Nanobody substitutions against an Acidianus dehydrogenase

The target, a dehydrogenase from Acidianus or one domain of it: MISVETELRYYIYDFFGDLFIYNYDENDYNLLLDKMEKLSQVKEFRELVNINDIQEIFKKIERKDYLIEFSTLFLSGNSNLIPIESKRLYSLQGEKVAIFKKNDIIRFYRSRKLALAMSFFQPEADHIASIMAFMSYLVSEENKKRRSGLDPFSIITDERNFFTSHVYNWIPEWAKEVIADKRSFIYKLVCQRLLNFLQVEKDYLGV

The starting nanobody: EVQLVESGGGLVQAGGSLRLSCVASGITVKDRRLAWYRQPPGNERDWVATIHKVLVSYADSVKGRFTVSRDNAKNTLYLQMNSLEPEDTATYYCWDLFTEIWGQGTLVTVSS

The two are predicted to dock like this:
Amino acid sequence: MISVETELRYYIYDFFGDLFIYNYDENDYNLLLDKMEKLSQVKEFRELVNINDIQEIFKKIERKDYLIEFSTLFLSGNSNLIPIESKRLYSLQGEKVAIFKKNDIIRFYRSRKLALAMSFFQPEADHIASIMAFMSYLVSEENKKRRSGLDPFSIITDERNFFTSHVYNWIPEWAKEVIADKRSFIYKLVCQRLLNFLQVEKDYLGV
Amino acid sequence: EVQLVESGGGLVQAGGSLRLSCVASGITVKDRRLAWYRQPPGNERDWVATIHKVLVSYADSVKGRFTVSRDNAKNTLYLQMNSLEPEDTATYYCWDLFTEIWGQGTLVTVSS
Repeated sequence: MISVETELRYYIYDFFGDLFIYNYDENDYNLLLDKMEKLSQVKEFRELVNINDIQEIFKKIERKDYLIEFSTLFLSGNSNLIPIESKRLYSLQGEKVAIFKKNDIIRFYRSRKLALAMSFFQPEADHIASIMAFMSYLVSEENKKRRSGLDPFSIITDERNFFTSHVYNWIPEWAKEVIADKRSFIYKLVCQRLLNFLQVEKDYLGV
Repeated sequence: EVQLVESGGGLVQAGGSLRLSCVASGITVKDRRLAWYRQPPGNERDWVATIHKVLVSYADSVKGRFTVSRDNAKNTLYLQMNSLEPEDTATYYCWDLFTEIWGQGTLVTVSS
């Protein structure tokens, strides 16, 4: 099993979450670029995620290129690549499964006293950005427990259960479809790195 | 150097509203798990609210009355406090999980 330091796992989930939020506002776009620059200086992050390749693409494009690709792939009403678990499951497995999985994700959030903030582009509870945010939340709770000498077992159990039920159940196949889409340039690379990370994470969590 | 500077405290009558601000430097509030805590006079510091990415959490005692938010352009965390009660009287602190740095606090006094 490949061991990933818990601090590093937090930043990886956080970064992929930011990549799948529509950073339309120029300030938010620039904050994404600034985060890439800071993370590129962390050796372990470079080795696992290979952020330099992603950063190099962003250095060569303009903000409008990012906005066009993101909206074409993930916001267009005609897109089959919208990264929302229930939308994907509805088309593949039917309405009953989609509703069950959406309710299940909300139960996970409520068990940790969490709800969605109402101040952003308001991603759905089961949007990939929300899912990544919850994983990073659980990882940060594990880090807190370990630093305090407390037992992180219940948090690690939530990490394993949530990962298998709401991350690894759909995101790898969705990412492969993004990689295969002819309109994918930036997100082809991003999803290649995401797939790599998810496999390492699966092995780390032992699931 | 990481600094968190709270402001907006003061005296308010019960039932009133107040908005606290926490201006951050040395960190980016969009990227951080940040929290509000409060310390009532003569008591220990109690957790009030957390913001983490698109997710928020509140202590039961403030749920429905308090709202945490942030303004990324101003690198500022907010706590909107409505329907204030005398039991909300405390020094309020913002806190960053990763650095474990506290602000200096801002005093809120709710009169009956």

The site is mostly helical. It includes the target's acidic D14, D18 and D28, a loop from K113 to A117, and a largely nonpolar patch around P123, A133, F134 and Y137. The nanobody lays CDR2 along the loop and patch, with CDR1 near the acids and CDR3 by target Y10. Both chains are numbered sequentially, without an antibody scheme. All complexes here are modeled, and the outcomes are predictions drawn from them, not measurements. Each step is built on and compared with the reference, the best design so far.

Step 1, V54M+F98I, gives stronger predicted binding. Methionine keeps the backbone hydrogen bond to target A117 and reaches beyond P123 and S130 to A129 and A133, while isoleucine gives up most of the packing against target Y10. Fuller coverage of the patch plausibly outweighs that loss, though neither substitution is tested alone. Both enter the reference.

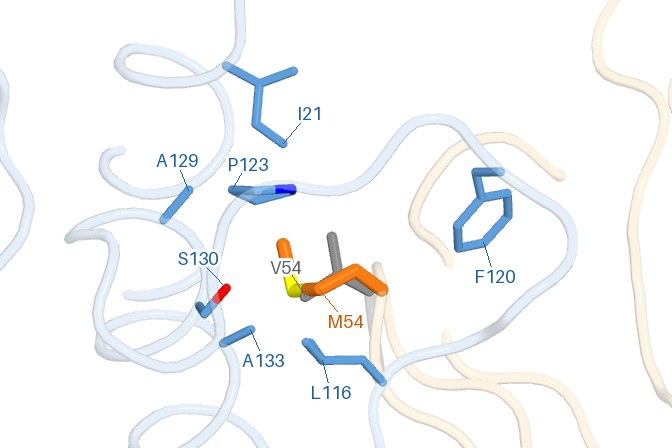
V54M by target P123, A129, S130 and A133, with the old side chain gray, the new one orange and the target blue. Throughout, dashed lines are the polar contacts of just the one model drawn; a bond that most other predictions lack is treated as absent in the text.

Step 2, D31S+V56E+L97R, comes out behind in the prediction. Serine replaces a repulsion from target D18 with a hydrogen bond, and glutamate keeps valine's contacts. Arginine forms a salt bridge to target E7 but lies near the positive R147. The new charges may cost more than the new bonds return.

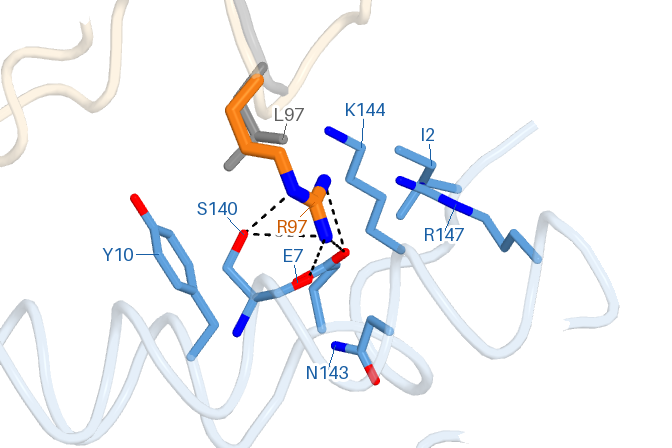
L97R among target E7, S140, K144 and R147.

Step 3, R33F+L97F+E100R, is inferior by the score. Binder F33 lies against target Y10, Y137 and S140 but forfeits the salt bridge to E141, and binder F97 loses the packing with target K144. The charge reversal at 100 turns attraction to target R147 into repulsion, a likely contributor.

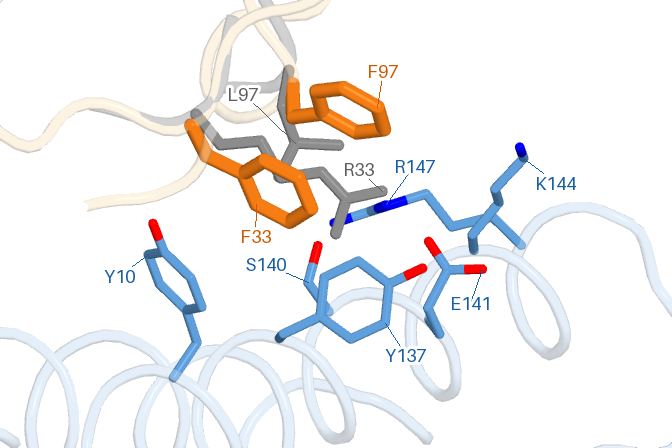
R33F+L97F beside target Y137, S140, E141 and K144.

Step 4, R33Y+V56W, is expected to reduce affinity greatly. Tyrosine trades the salt bridge to target E141 for a hydrogen bond, and tryptophan spreads over target A115 to A117. Binder H52 meanwhile loses contacts with target A133, S136 and Y137, suggesting that the added bulk disturbs the seating of CDR2.

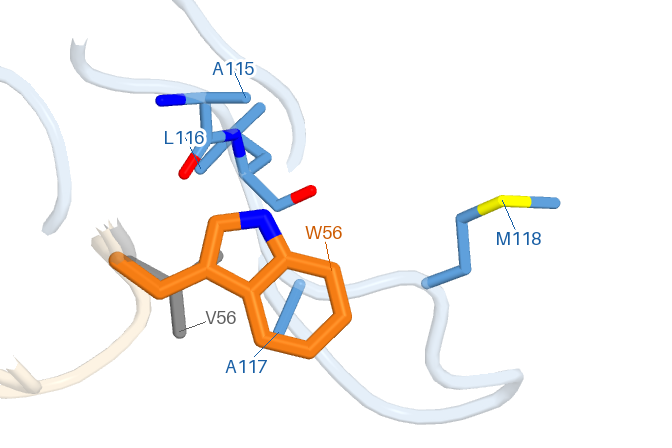
V56W along target A115, L116 and A117.

Step 5, D31R+L55I, is far less likely to bind, by the model. No reliable complex emerges, so the new contacts are unknown. In the reference, binder L55 nestles among target Y109, L114, L116, A133 and F134. Isoleucine branches closer to the backbone, but its effect cannot be separated from the charge reversal at 31.

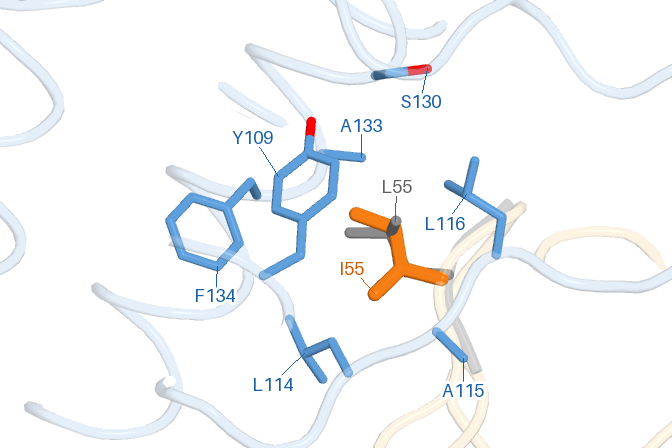
L55I with target Y109, L114, L116, A133 and F134.

Step 6, R33F+M54E, makes predicted binding much weaker. The model again cannot place the nanobody with confidence. Phenylalanine cannot keep the salt bridge to target E141, and glutamate would bring a charge to target P123, A129 and A133, where shedding its water is probably costly.

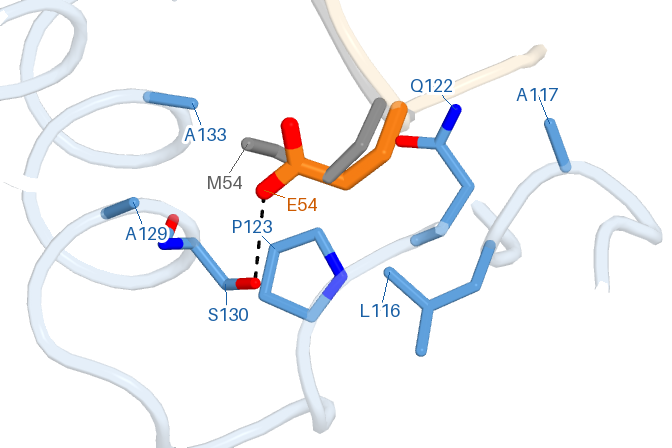
M54E with target P123, A129, S130 and A133.

Step 7, K30R+R33L+L97S, comes out ahead in the prediction. Arginine's broad charged tip bridges target D18 and D28 while keeping the hydrogen bond to N23. Leucine retains only the packing against target Y137, and serine just grazes target S140. The new salt bridges may help, as may removing a positive charge from beside target K144. All three substitutions join the reference.

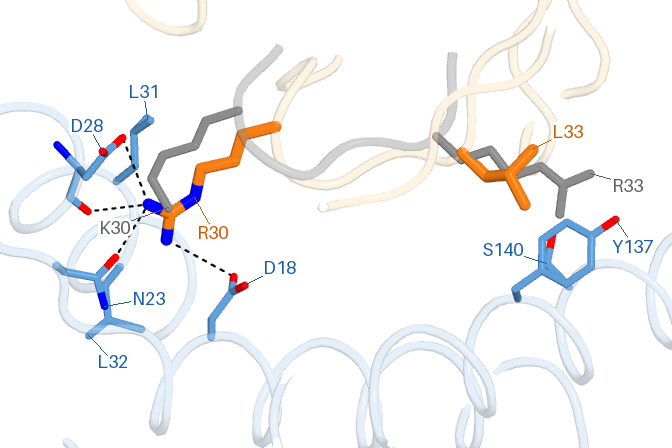
K30R+R33L with target D18, N23, D28 and Y137.

Step 8, L55I+S57D+S97Y, leaves predicted binding about level. Isoleucine exchanges target Y109 for Y137, aspartate hydrogen-bonds to that same Y137, and the new tyrosine rests against target Y10 and the helix from S140 to R147. Binder R30 loses its bridge to target D18, perhaps offsetting these gains. The reference stays as it is.

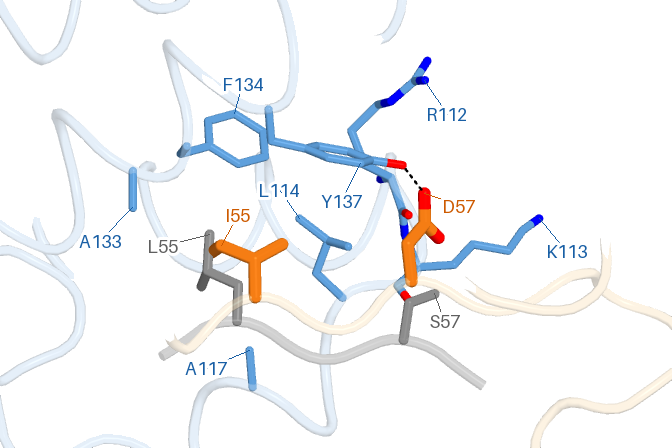
L55I+S57D near target L114, A133, F134 and Y137.

Step 9, R30S+L33Y+V56K, falls far behind in the prediction. There is no dependable pose to inspect. Serine cannot replace arginine's salt bridges to target D18 and D28, but a larger ring by target Y137 or a charge by target A117 could also be responsible.

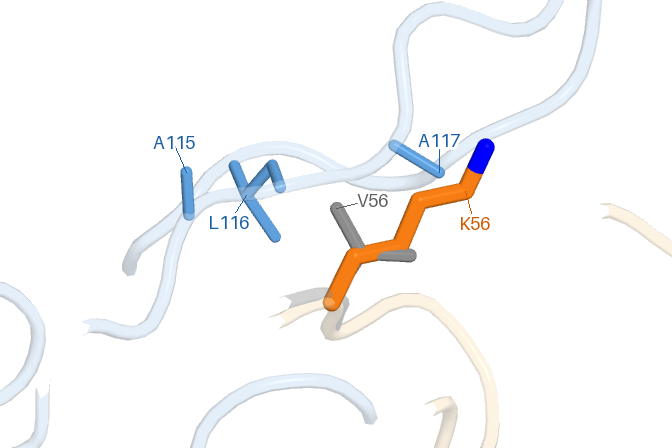
V56K with target A115, L116 and A117.

Step 10, R32S+M54P+S97F, is expected to reduce affinity. Binder positions 32 and 97 make little contact before or after. Proline preserves the backbone bond to target A117 but no longer reaches A129 or A133, so poorer filling of the patch is a reasonable explanation.

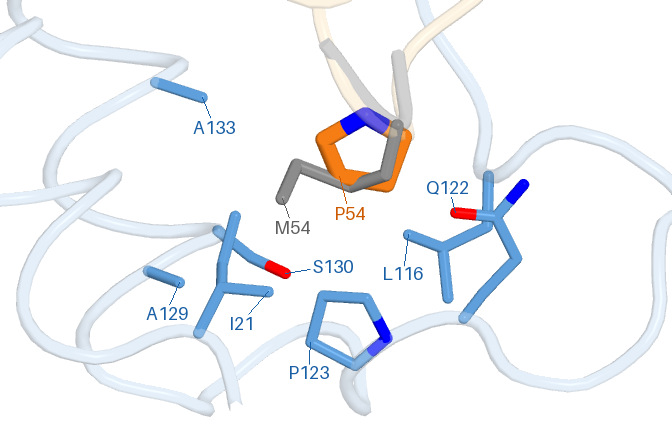
M54P beside target L116, P123, A129 and A133.

Step 11, L33Y+M54F+E100Q, is far inferior by the score. Tyrosine adds a hydrogen bond to target E141, and glutamine leans on target R147. Phenylalanine picks up target I21 but loses L116, Q122, S130 and A133. A rigid ring may follow this surface less well than flexible methionine.

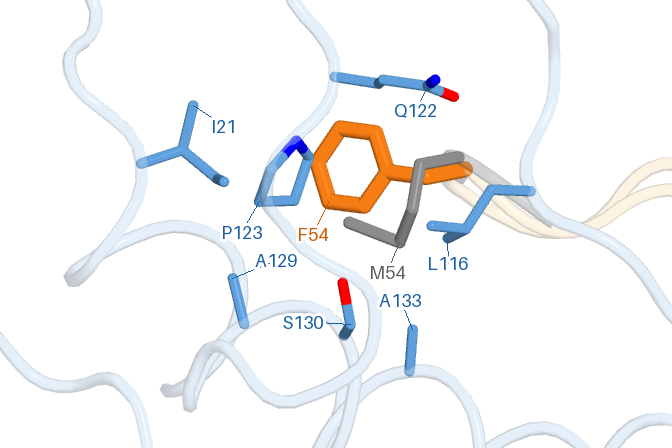
M54F among target I21, L116, P123 and A129.

Step 12, D31R+V56K+S57D, gives much weaker predicted binding. The new arginine pairs with target D18 and D28 and bonds to N23, while binder R30 loses its bonds to target D18 and N23, so the adjacent arginines appear to compete. Lysine adds no contact, and aspartate drops the hydrogen bond to the backbone of target K113.

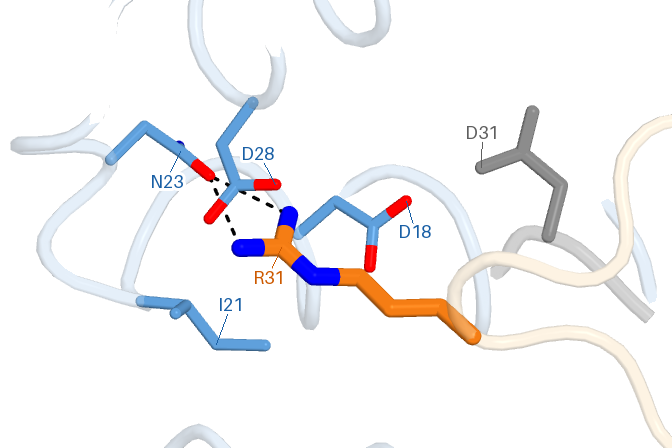
D31R near target D18, I21, N23 and D28, with the old binder laid onto the new pose.

Step 13, R30Y+H52F+Y58E, is much less likely to bind, by the model. Tyrosine offers a hydrogen bond to target D18 in place of arginine's network. Phenylalanine packs much as histidine does but cannot hydrogen-bond to target S136 or the A133 backbone, which may be the more serious loss. Binder position 58 only brushes target K113 in either form.

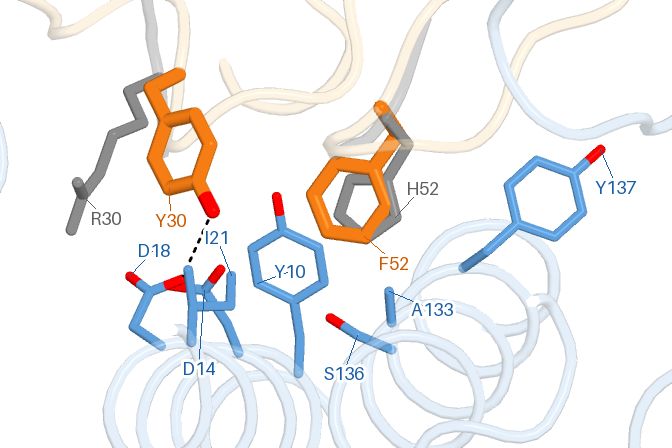
H52F+R30Y with target Y10, D18, A133, S136 and Y137.

Step 14, R32L+L55I+Y58R, comes out far behind in the prediction. Binder positions 32 and 58 remain peripheral. Isoleucine loses target Y109, binder L33 leaves target Y137, and binder H52 loses its bond to target A133. Since L55I is tolerated in step 8, the contacts do not fully explain so large a drop.

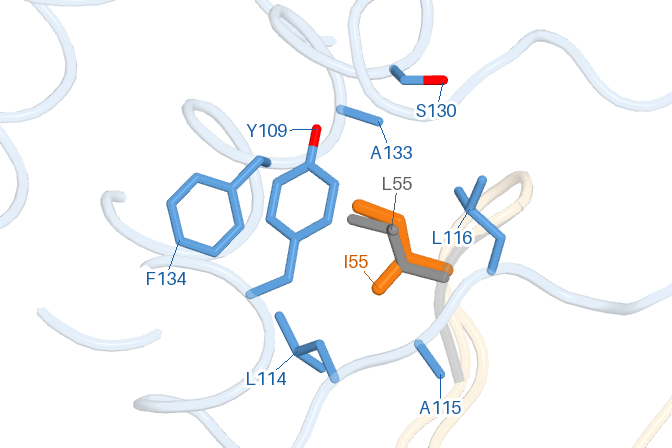
L55I beside target Y109, L114, A133 and F134.

Step 15, R30W+R32E+S57G, is expected to enhance affinity. Tryptophan gives up arginine's salt bridges but hydrogen-bonds to target D18 and covers I21, while glutamate hardly meets the target. Glycine loses serine's bond to target K113, against which the binder's framework W47 now settles. Binder L55 shifts from target L114 to L116, and binder E100 packs against target R147. The new packing may repay the lost polar bonds, and all three substitutions are kept.

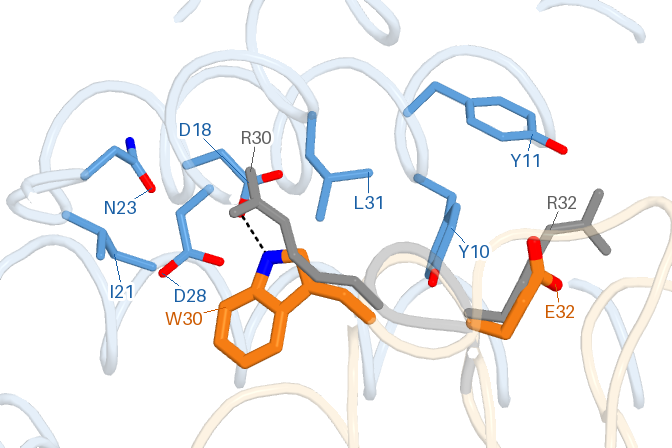
R30W+R32E with target Y10, D18, I21 and D28.

The best design overall carries K30W+R32E+R33L+V54M+S57G+L97S+F98I, from steps 1, 7 and 15. Its predicted binding is much stronger than that of the start, and its interface is modeled with confidence.

Its sequence: EVQLVESGGGLVQAGGSLRLSCVASGITVWDELLAWYRQPPGNERDWVATIHKMLVGYADSVKGRFTVSRDNAKNTLYLQMNSLEPEDTATYYCWDSITEIWGQGTLVTVSS

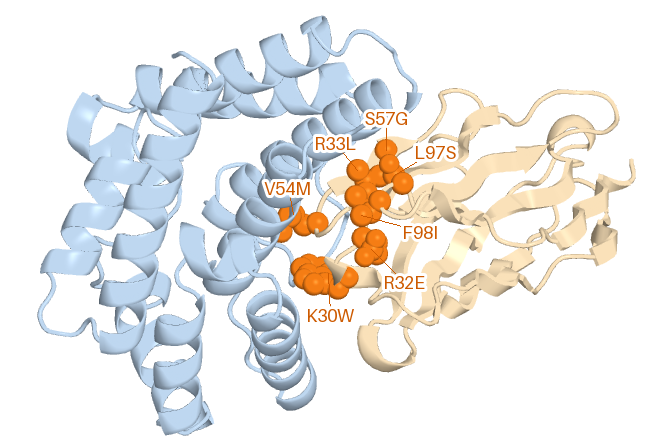
The whole final complex, with the target pale blue, the binder pale orange and side chains that differ from the start as orange spheres.

The predictions favor an interface carried by CDR2, although substitutions always come in groups, so each preference is an inference. Binder position 52 suits a ring that can hydrogen-bond to target A133 and S136, and 53 a positive charge facing target D14 and D18. Flexible, nonpolar methionine fits at 54, by target P123 and A129, and leucine at 55 reaches target Y109 and F134. The backbones of binder 54 and 56 pair with the target loop, where valine at 56 and glycine at 57 suffice.

Around this core, the predictions favor arginine or tryptophan at binder position 30 to engage target D18, leucine at 33 against target Y137, and glutamate at 100 beside target R147. They argue against aromatic residues at binder position 33, against glutamate, proline or phenylalanine at 54, and against charge or bulk at 56. Every design that replaces binder D31 also falls behind in the prediction, even though that aspartate sits near the target's acids.